# Nanobody recognition of an ABM domain-containing protein

A phenylalanine on a helix of the target, an ABM domain-containing protein, marked the place where a run of acidic side chains met a nonpolar patch. Substitutions in a nanobody directed at this surface were each compared with the template, the best design up to that point. All structures and binding effects described here were computed rather than measured.

Target sequence: MPQGKEAKMIVRIGEFQAAEGKSEDLYDFLQSLSSYITQSKGCISYDVFRKYDSPESFAVIERWLSVEAHKASVDNFPKDQMKAAMPLFGRAPKGSYYQS

Starting nanobody, numbered sequentially rather than by an antibody scheme: QVQLQESGGGLVQPGSSLRLSCAASGFDFLRQLMHWVRQAPGKGPEWVSIIFRSEDVKNYATSVKGRFSISRDNPSKTLYLQMNSLRPEDSAVYYCARGMLVPGPGSVEIPSAYRGQGTQVTVSS

Computed backbone of the complex, before any changes:
């Protein structure tokens, strides 16, 4: 029996880079996801940050009850709306899970 | 105070065109991605189209691609939907919506703070 090994909070850190000329569009898009993501089962928080010295770059820090909850939220995104955002990205987003 | 006011709906025959308008005020229109969403009687909301602050970044539901065209005029804070080759299945109340992803059919409705009152489009022979 895992003793005191509670469900560890999972941190997802995503890294994003905008296509040329699309930095504000991408920022606005990442902010627009907040209501959907924070209403998803298992989401604790969702925060968007601009990279300090790189105006085209952003980080999103998310807190989740589990990796599975985050994956489920991604699988349930409205795919046609997500496709519309693809031209905003200058490269594929990267992300990793961390445990507190 | 956020306001979105749709207009341009009506009763038309199949094959007709209509242009819907949405006048926006009370928020930074330029910073909002904008949607058209429609709702037929007894159905959940159906996403129709999205446009970003860069007008060239836009997409459509498969059911309307090639027939509908979304545009925006940022100085006048107005969103448009040009609807061509209208069909009976396009009949719905059309709403403009700001800022958030639109849930699929049977999902949570778009909160009224994020959409207008709607304009009725009826396509009937």
């Amino acid at each position: 029996m895992p003793q005191g090994k509670e469900a560890k909070m999972i941190v997802r850190i995503g890294e994003f880079q905008a296509a040329e000329g699309k930095s504000e569009d991408l920022y606005d898009f990442l902010q627009s996801l907040s209501s959907y993501i924070t209403q998803s089962k298992g989401c604790i928080s969702y925060d968007v940050f601009r990279k300090y010295d790189s105006p085209e770059s952003f980080a999103v820090i998310e807190r989740w009850l589990s990796v599975e909850a985050h994956k489920a939220s991604v699988d349930n995104f409205p795919k046609d709306q997500m496709k519309a955002a693809m031209p905003l990205f200058g490269r594929a987003p990267k992300g990793s899970y961390y445990q507190s | 105070q956020v306001q979105l006011q749709e207009s341009g709906g009506g009763l038309v025959q199949p094959g007709s065109s209509l242009r819907l308008s949405c006048a926006a005020s009370g928020f930074d229109f330029l910073r909002q991605l904008m949607h058209w969403v429609r709702q037929a009687p007894g159905k959940g909301p159906e996403w129709v189209s999205i446009i970003f602050r860069s007008e060239d970044v836009k997409n459509y539901a498969t059911s309307v691609k090639g027939r509908f065209s979304i545009s925006r005029d940022n100085p006048s804070k107005t969103l448009y939907l040009q609807m061509n080759s209208l069909r009976p299945e396009d009949s719905a109340v059309y709403y403009c919506a700001r800022g958030m992803l639109v849930p699929g059919p049977g999902s949570v409705e778009i909160p009224s703070a994020y959409r207008g009152q709607g304009t009725q489009v009826t396509v009937s022979s």

That phenylalanine, target F29, lay against binder L33 and F52. On one side were the target's K22, E24, D25 and D28, and on the other its A84, A85 and L88.

## CDR1 and CDR2 along the acidic helix

The first candidate was R53K+L101Y. Binder R53 had formed a salt bridge with target D28 and rested on E24 and D25, while binder L101 touched target L33, P78 and Q81. The model indicated impaired binding. K53 kept only D25, and Y101 merely grazed target S35. Either loss could have been responsible.

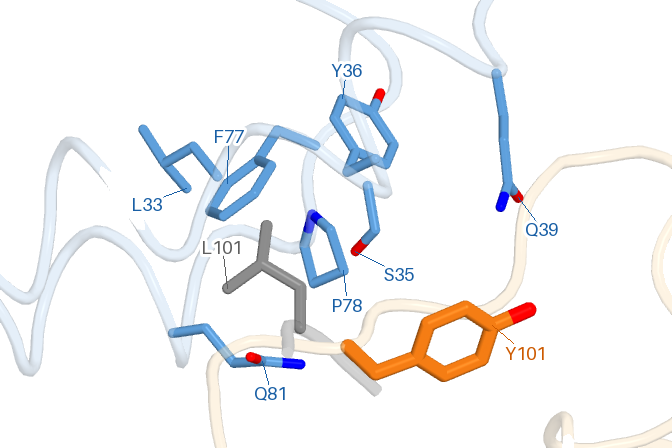
L101Y near target L33, S35, P78 and Q81, with the old side chain gray, the new one orange and target residues blue. The close-ups each come from a single predicted structure, whose polar contacts are dashed; the text follows the consensus of the predictions, so the two can differ.

L33F+I50E replaced a leucine lying against target F29 and S32 and an isoleucine that skimmed target A84. Judged against the template, the predicted hold was far looser. No reliable bound arrangement emerged. Added bulk or a carboxylate near nonpolar surface may have been at fault.

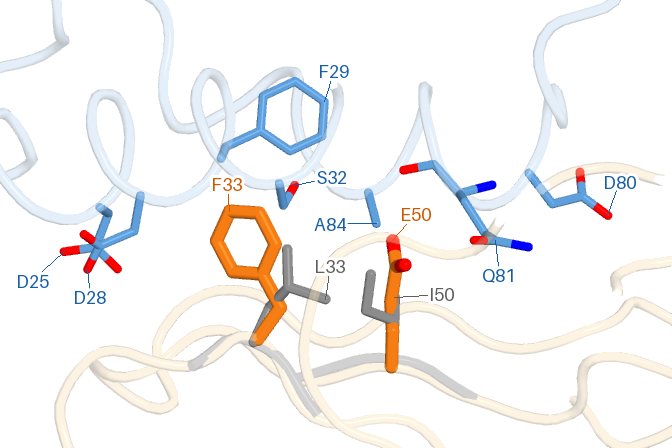
L33F+I50E laid onto the earlier design's pose, near target F29, S32 and A84.

S54K removed a serine hydrogen-bonded to target K22 and D25. This candidate was predicted to bind more weakly than the template. The lysine only brushed target G21 and D25, suggesting that a long cation beside K22 could not replace a compact hydroxyl.

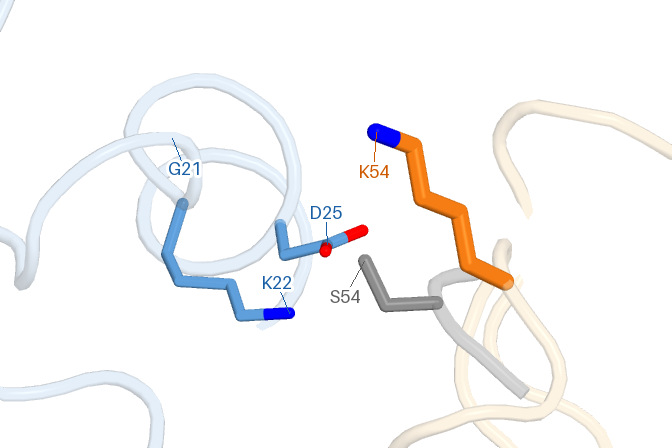
S54K beside target G21, K22 and D25.

R31K changed a CDR1 arginine that paired with target E24 but sat near the like charge of target R50. Modelled binding was essentially unaltered. K31 lost the salt bridge and scarcely reached target D28, so the original attraction and repulsion may have roughly cancelled. The template kept R31.

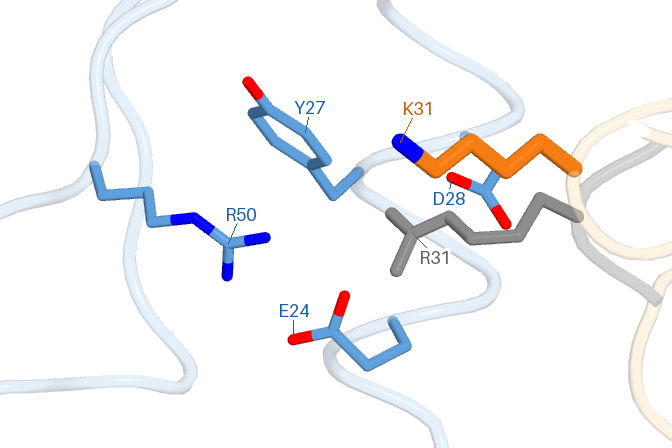
R31K with target E24, D28 and R50.

N59V, at the far end of CDR2, replaced an asparagine that touched target A84 and hydrogen-bonded to the backbone of D80. The computed hold was looser than the template's. Valine retained the A84 contact but could not supply the hydrogen bond, a plausible cost, and binder V102 also lost its bond to target Q81.

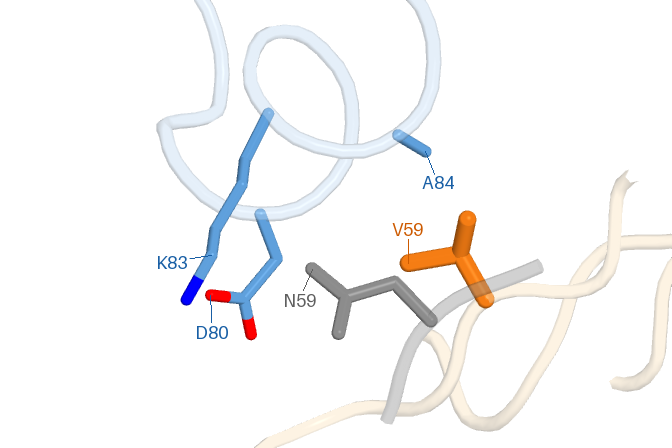
N59V with target D80, K83 and A84.

R53K was then tried alone, at the arginine spanning target E24, D25 and D28. It was expected to bind more weakly than the template. Lysine lay against D25 without bridging to D28, implying that positive charge alone did not reproduce arginine's fit.

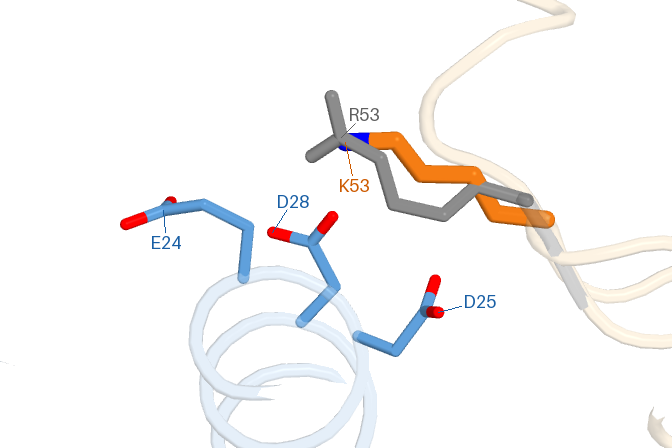
R53K facing target E24, D25 and D28.

R53T put a short, neutral side chain in place of the same salt-bridging arginine. The calculation showed impaired binding. Threonine hydrogen-bonded to target D25, which apparently did not repay the loss of E24 and D28 in this template.

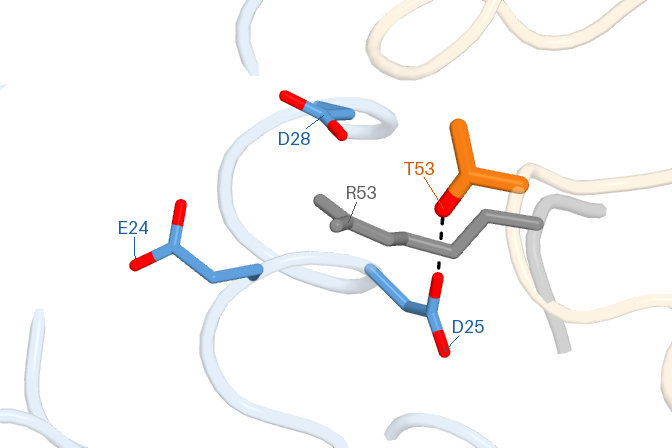
R53T facing target E24, D25 and D28.

## CDR3 and the polar contacts of the other loops

D56S+V102L altered an aspartate paired with target K22 and a valine whose backbone bonded to target Q81. The predicted hold was neither firmer nor looser, and the template stood. S56 hydrogen-bonded to K22, while L102 lost the Q81 bond and just reached target Q39. New packing by binder M100 may have offset the losses.

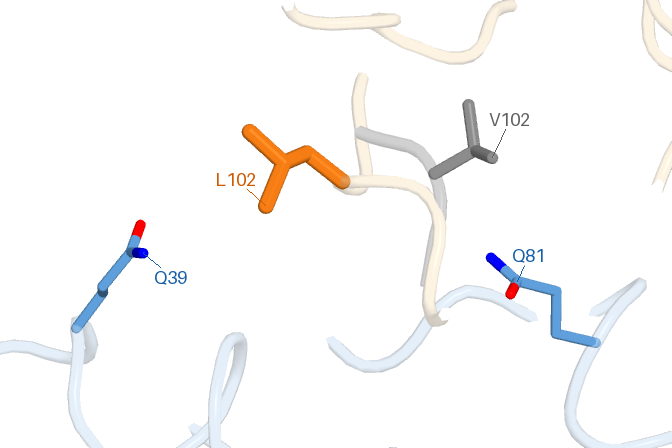
V102L near target Q39 and Q81.

L33Q+V102T changed the leucine on target F29 and S32, together with that same Q81-bonded valine. The candidate was predicted to bind more tightly and became the template. Q33 hydrogen-bonded to S32, while T102 had no steady partner. Binder L101 took over the backbone bond to Q81, and binder M100 settled against target L33 and F77. An amide plausibly suited the serine hydroxyl, although neither substitution was tested alone.

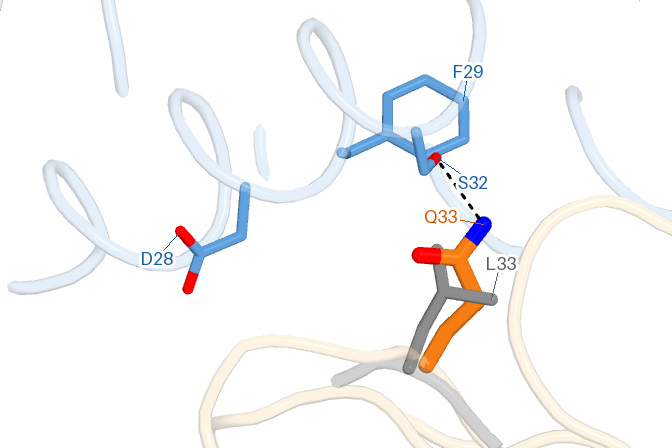
L33Q with target D28, F29 and S32.

A113D changed a CDR3 residue with no persistent target contact. The model reported essentially unaltered binding, and the substitution was not kept. The aspartate likewise found no partner, presumably lying too far away to matter.

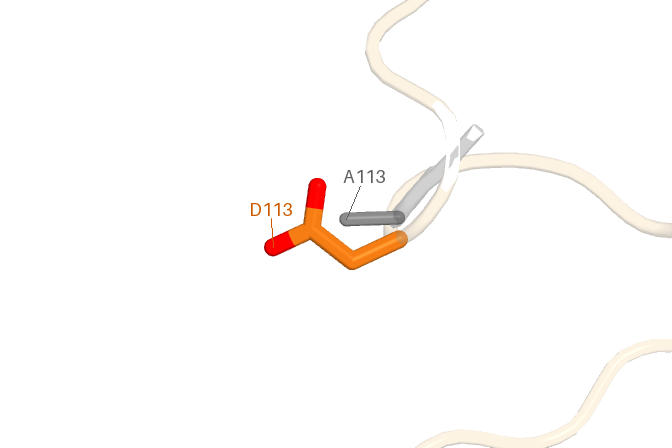
A113D, with no target residue close enough to be drawn.

## CDR2 between the charged and nonpolar patches

R53S shortened the arginine that still touched target E24 and D25 and paired with D28. Against the template, the modelled hold was far looser. Serine made a hydrogen bond to D28, seemingly a poor exchange in this setting for the salt bridge and packing.

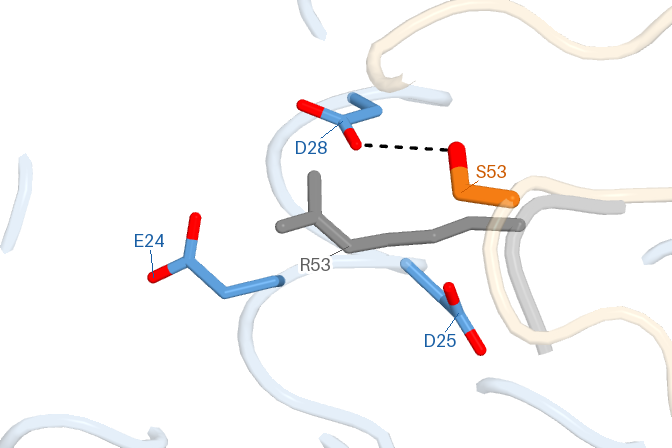
R53S facing target E24, D25 and D28.

V57M lengthened a valine nestled against target K22, P87 and L88. Predicted binding was far weaker than the template's. Methionine kept P87 and L88 but not K22, and binder S54 lost its K22 packing and a hydrogen bond to target D25. The longer chain may have displaced this part of the loop.

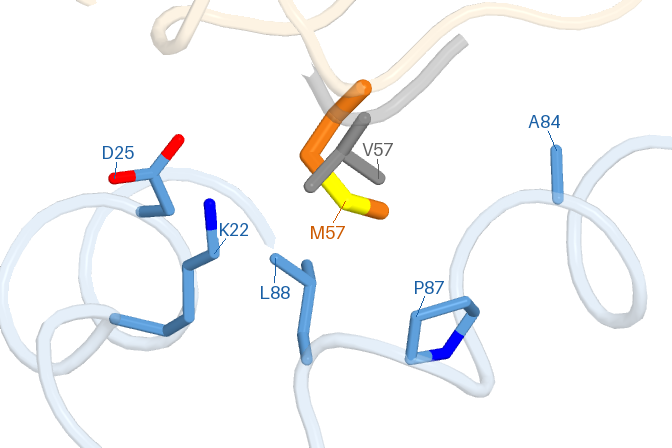
V57M among target K22, D25, P87 and L88.

## Across the three loops

Q33L+D56S+I110L replaced the glutamine bonded to target S32, the aspartate paired with target K22 and an isoleucine without steady contacts. The computation gave impaired binding. Binder L33 only skirted target F29 and S32, S56 hydrogen-bonded to K22, and L110 stayed unengaged. Since D56S had been tolerated in an earlier pair, the lost glutamine bond was a likely but unproven cause.

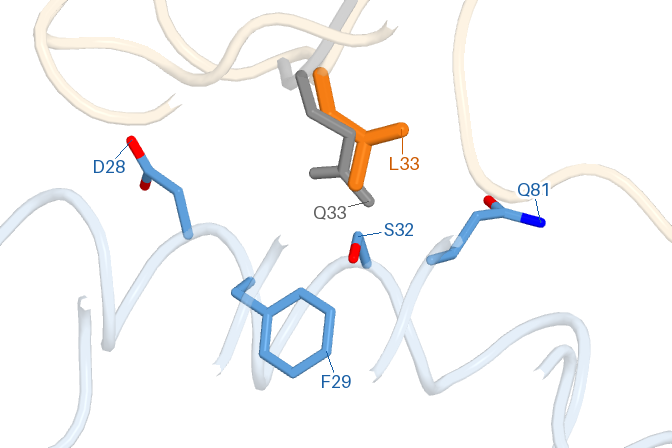
Q33L with target D28, F29, S32 and Q81.

L30Y+R53L+L101I changed a leucine grazing target D28, the arginine paired with D28, and the leucine that packed and bonded with target Q81. The expected hold was far looser than the template's. The complex could not be modelled with confidence, so no contacts explained the result, though leucine seemed ill suited to the acidic patch.

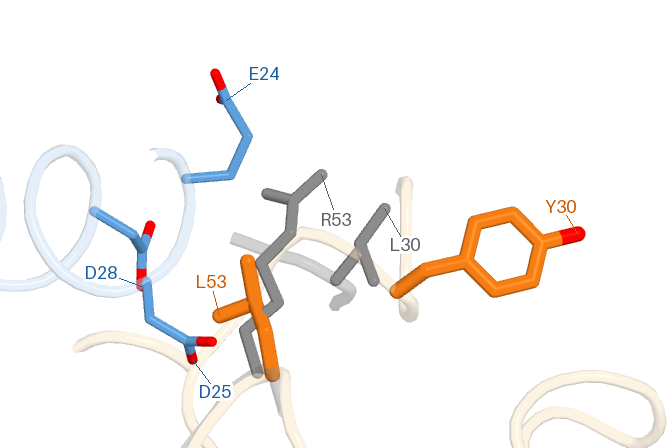
R53L and L30Y near target E24, D25 and D28.

R53S+E55G+M100I combined replacement of the D28-paired arginine with changes to an unengaged glutamate and a methionine lying on target L33, F77, P78 and Q81. It was predicted to bind more tightly, and all three substitutions entered the template. S53 now hydrogen-bonded to both target D25 and D28, and I100 packed against target L33, Y36 and F77.

R53S alone had fared very poorly, so its companions mattered. Glycine may have let the loop adjust or relieved repulsion from the acidic helix, and isoleucine may have fitted the aromatic patch better, but their contributions were not separated.

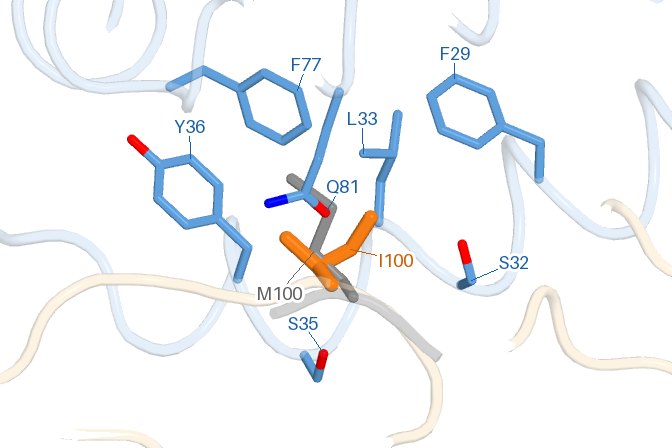
M100I among target F29, L33, Y36 and F77.

## The flanks of the site

T102W+P105K replaced a threonine that now touched target Y36 and a proline with no lasting contact. Computed binding was about unchanged, and neither substitution was retained. Tryptophan reached target Q39 as well as Y36, while lysine found no partner. Extra contact at this edge apparently added little.

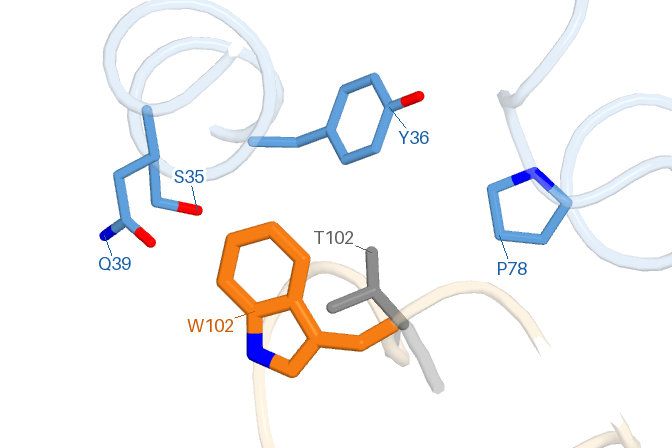
T102W near target S35, Y36, Q39 and P78.

N59Y replaced an asparagine that by now only rested on target A84, without its earlier bond to D80. The predicted hold was firmer than the template's, and the substitution was kept. Tyrosine lay against both target K83 and A84. Its broad ring probably covered surface that the smaller valine had been unable to reach.

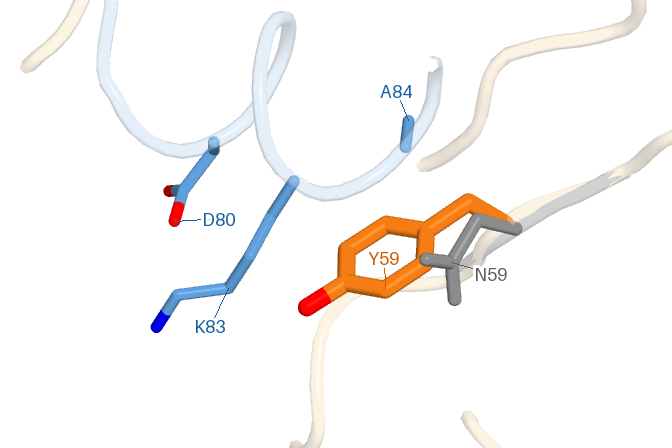
N59Y with target D80, K83 and A84.

## The whole interface

The best design carried L33Q+R53S+E55G+N59Y+M100I+V102T. Its interface was modelled with confidence, and its predicted binding was far better than that of the starting nanobody.

Final sequence: QVQLQESGGGLVQPGSSLRLSCAASGFDFLRQQMHWVRQAPGKGPEWVSIIFSSGDVKYYATSVKGRFSISRDNPSKTLYLQMNSLRPEDSAVYYCARGILTPGPGSVEIPSAYRGQGTQVTVSS

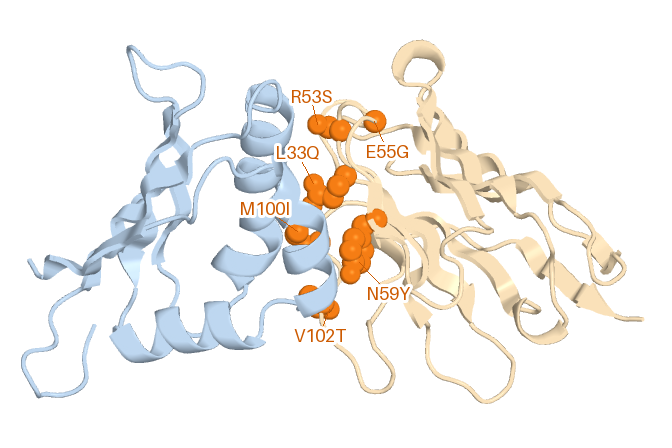
The final complex, with the target pale blue, the binder pale orange and side chains that differ from the start as orange spheres.

The predictions favored hydrogen-bonding side chains along the target's acidic helix: binder Q33 at target S32, and binder S54 at target D25. Binder position 53 did best when it engaged both D25 and D28, either as arginine or as serine accompanied by E55G+M100I.

On the nonpolar surface they favored well-fitted packing. Binder F52, never varied, covered target F29, A84, A85 and L88. Compact binder V57 met target P87 and L88, aromatic Y59 met target K83 and A84, and aliphatic I100 met target L33, Y36 and F77. The backbone of binder L101 bonded to target Q81.

The predictions disfavored lysine at binder position 54, methionine at 57, valine at 59, the pair L33F+I50E, and every tested replacement of R53 on its own. Candidates that added charge at the unengaged binder positions 105 and 113 brought no predicted gain.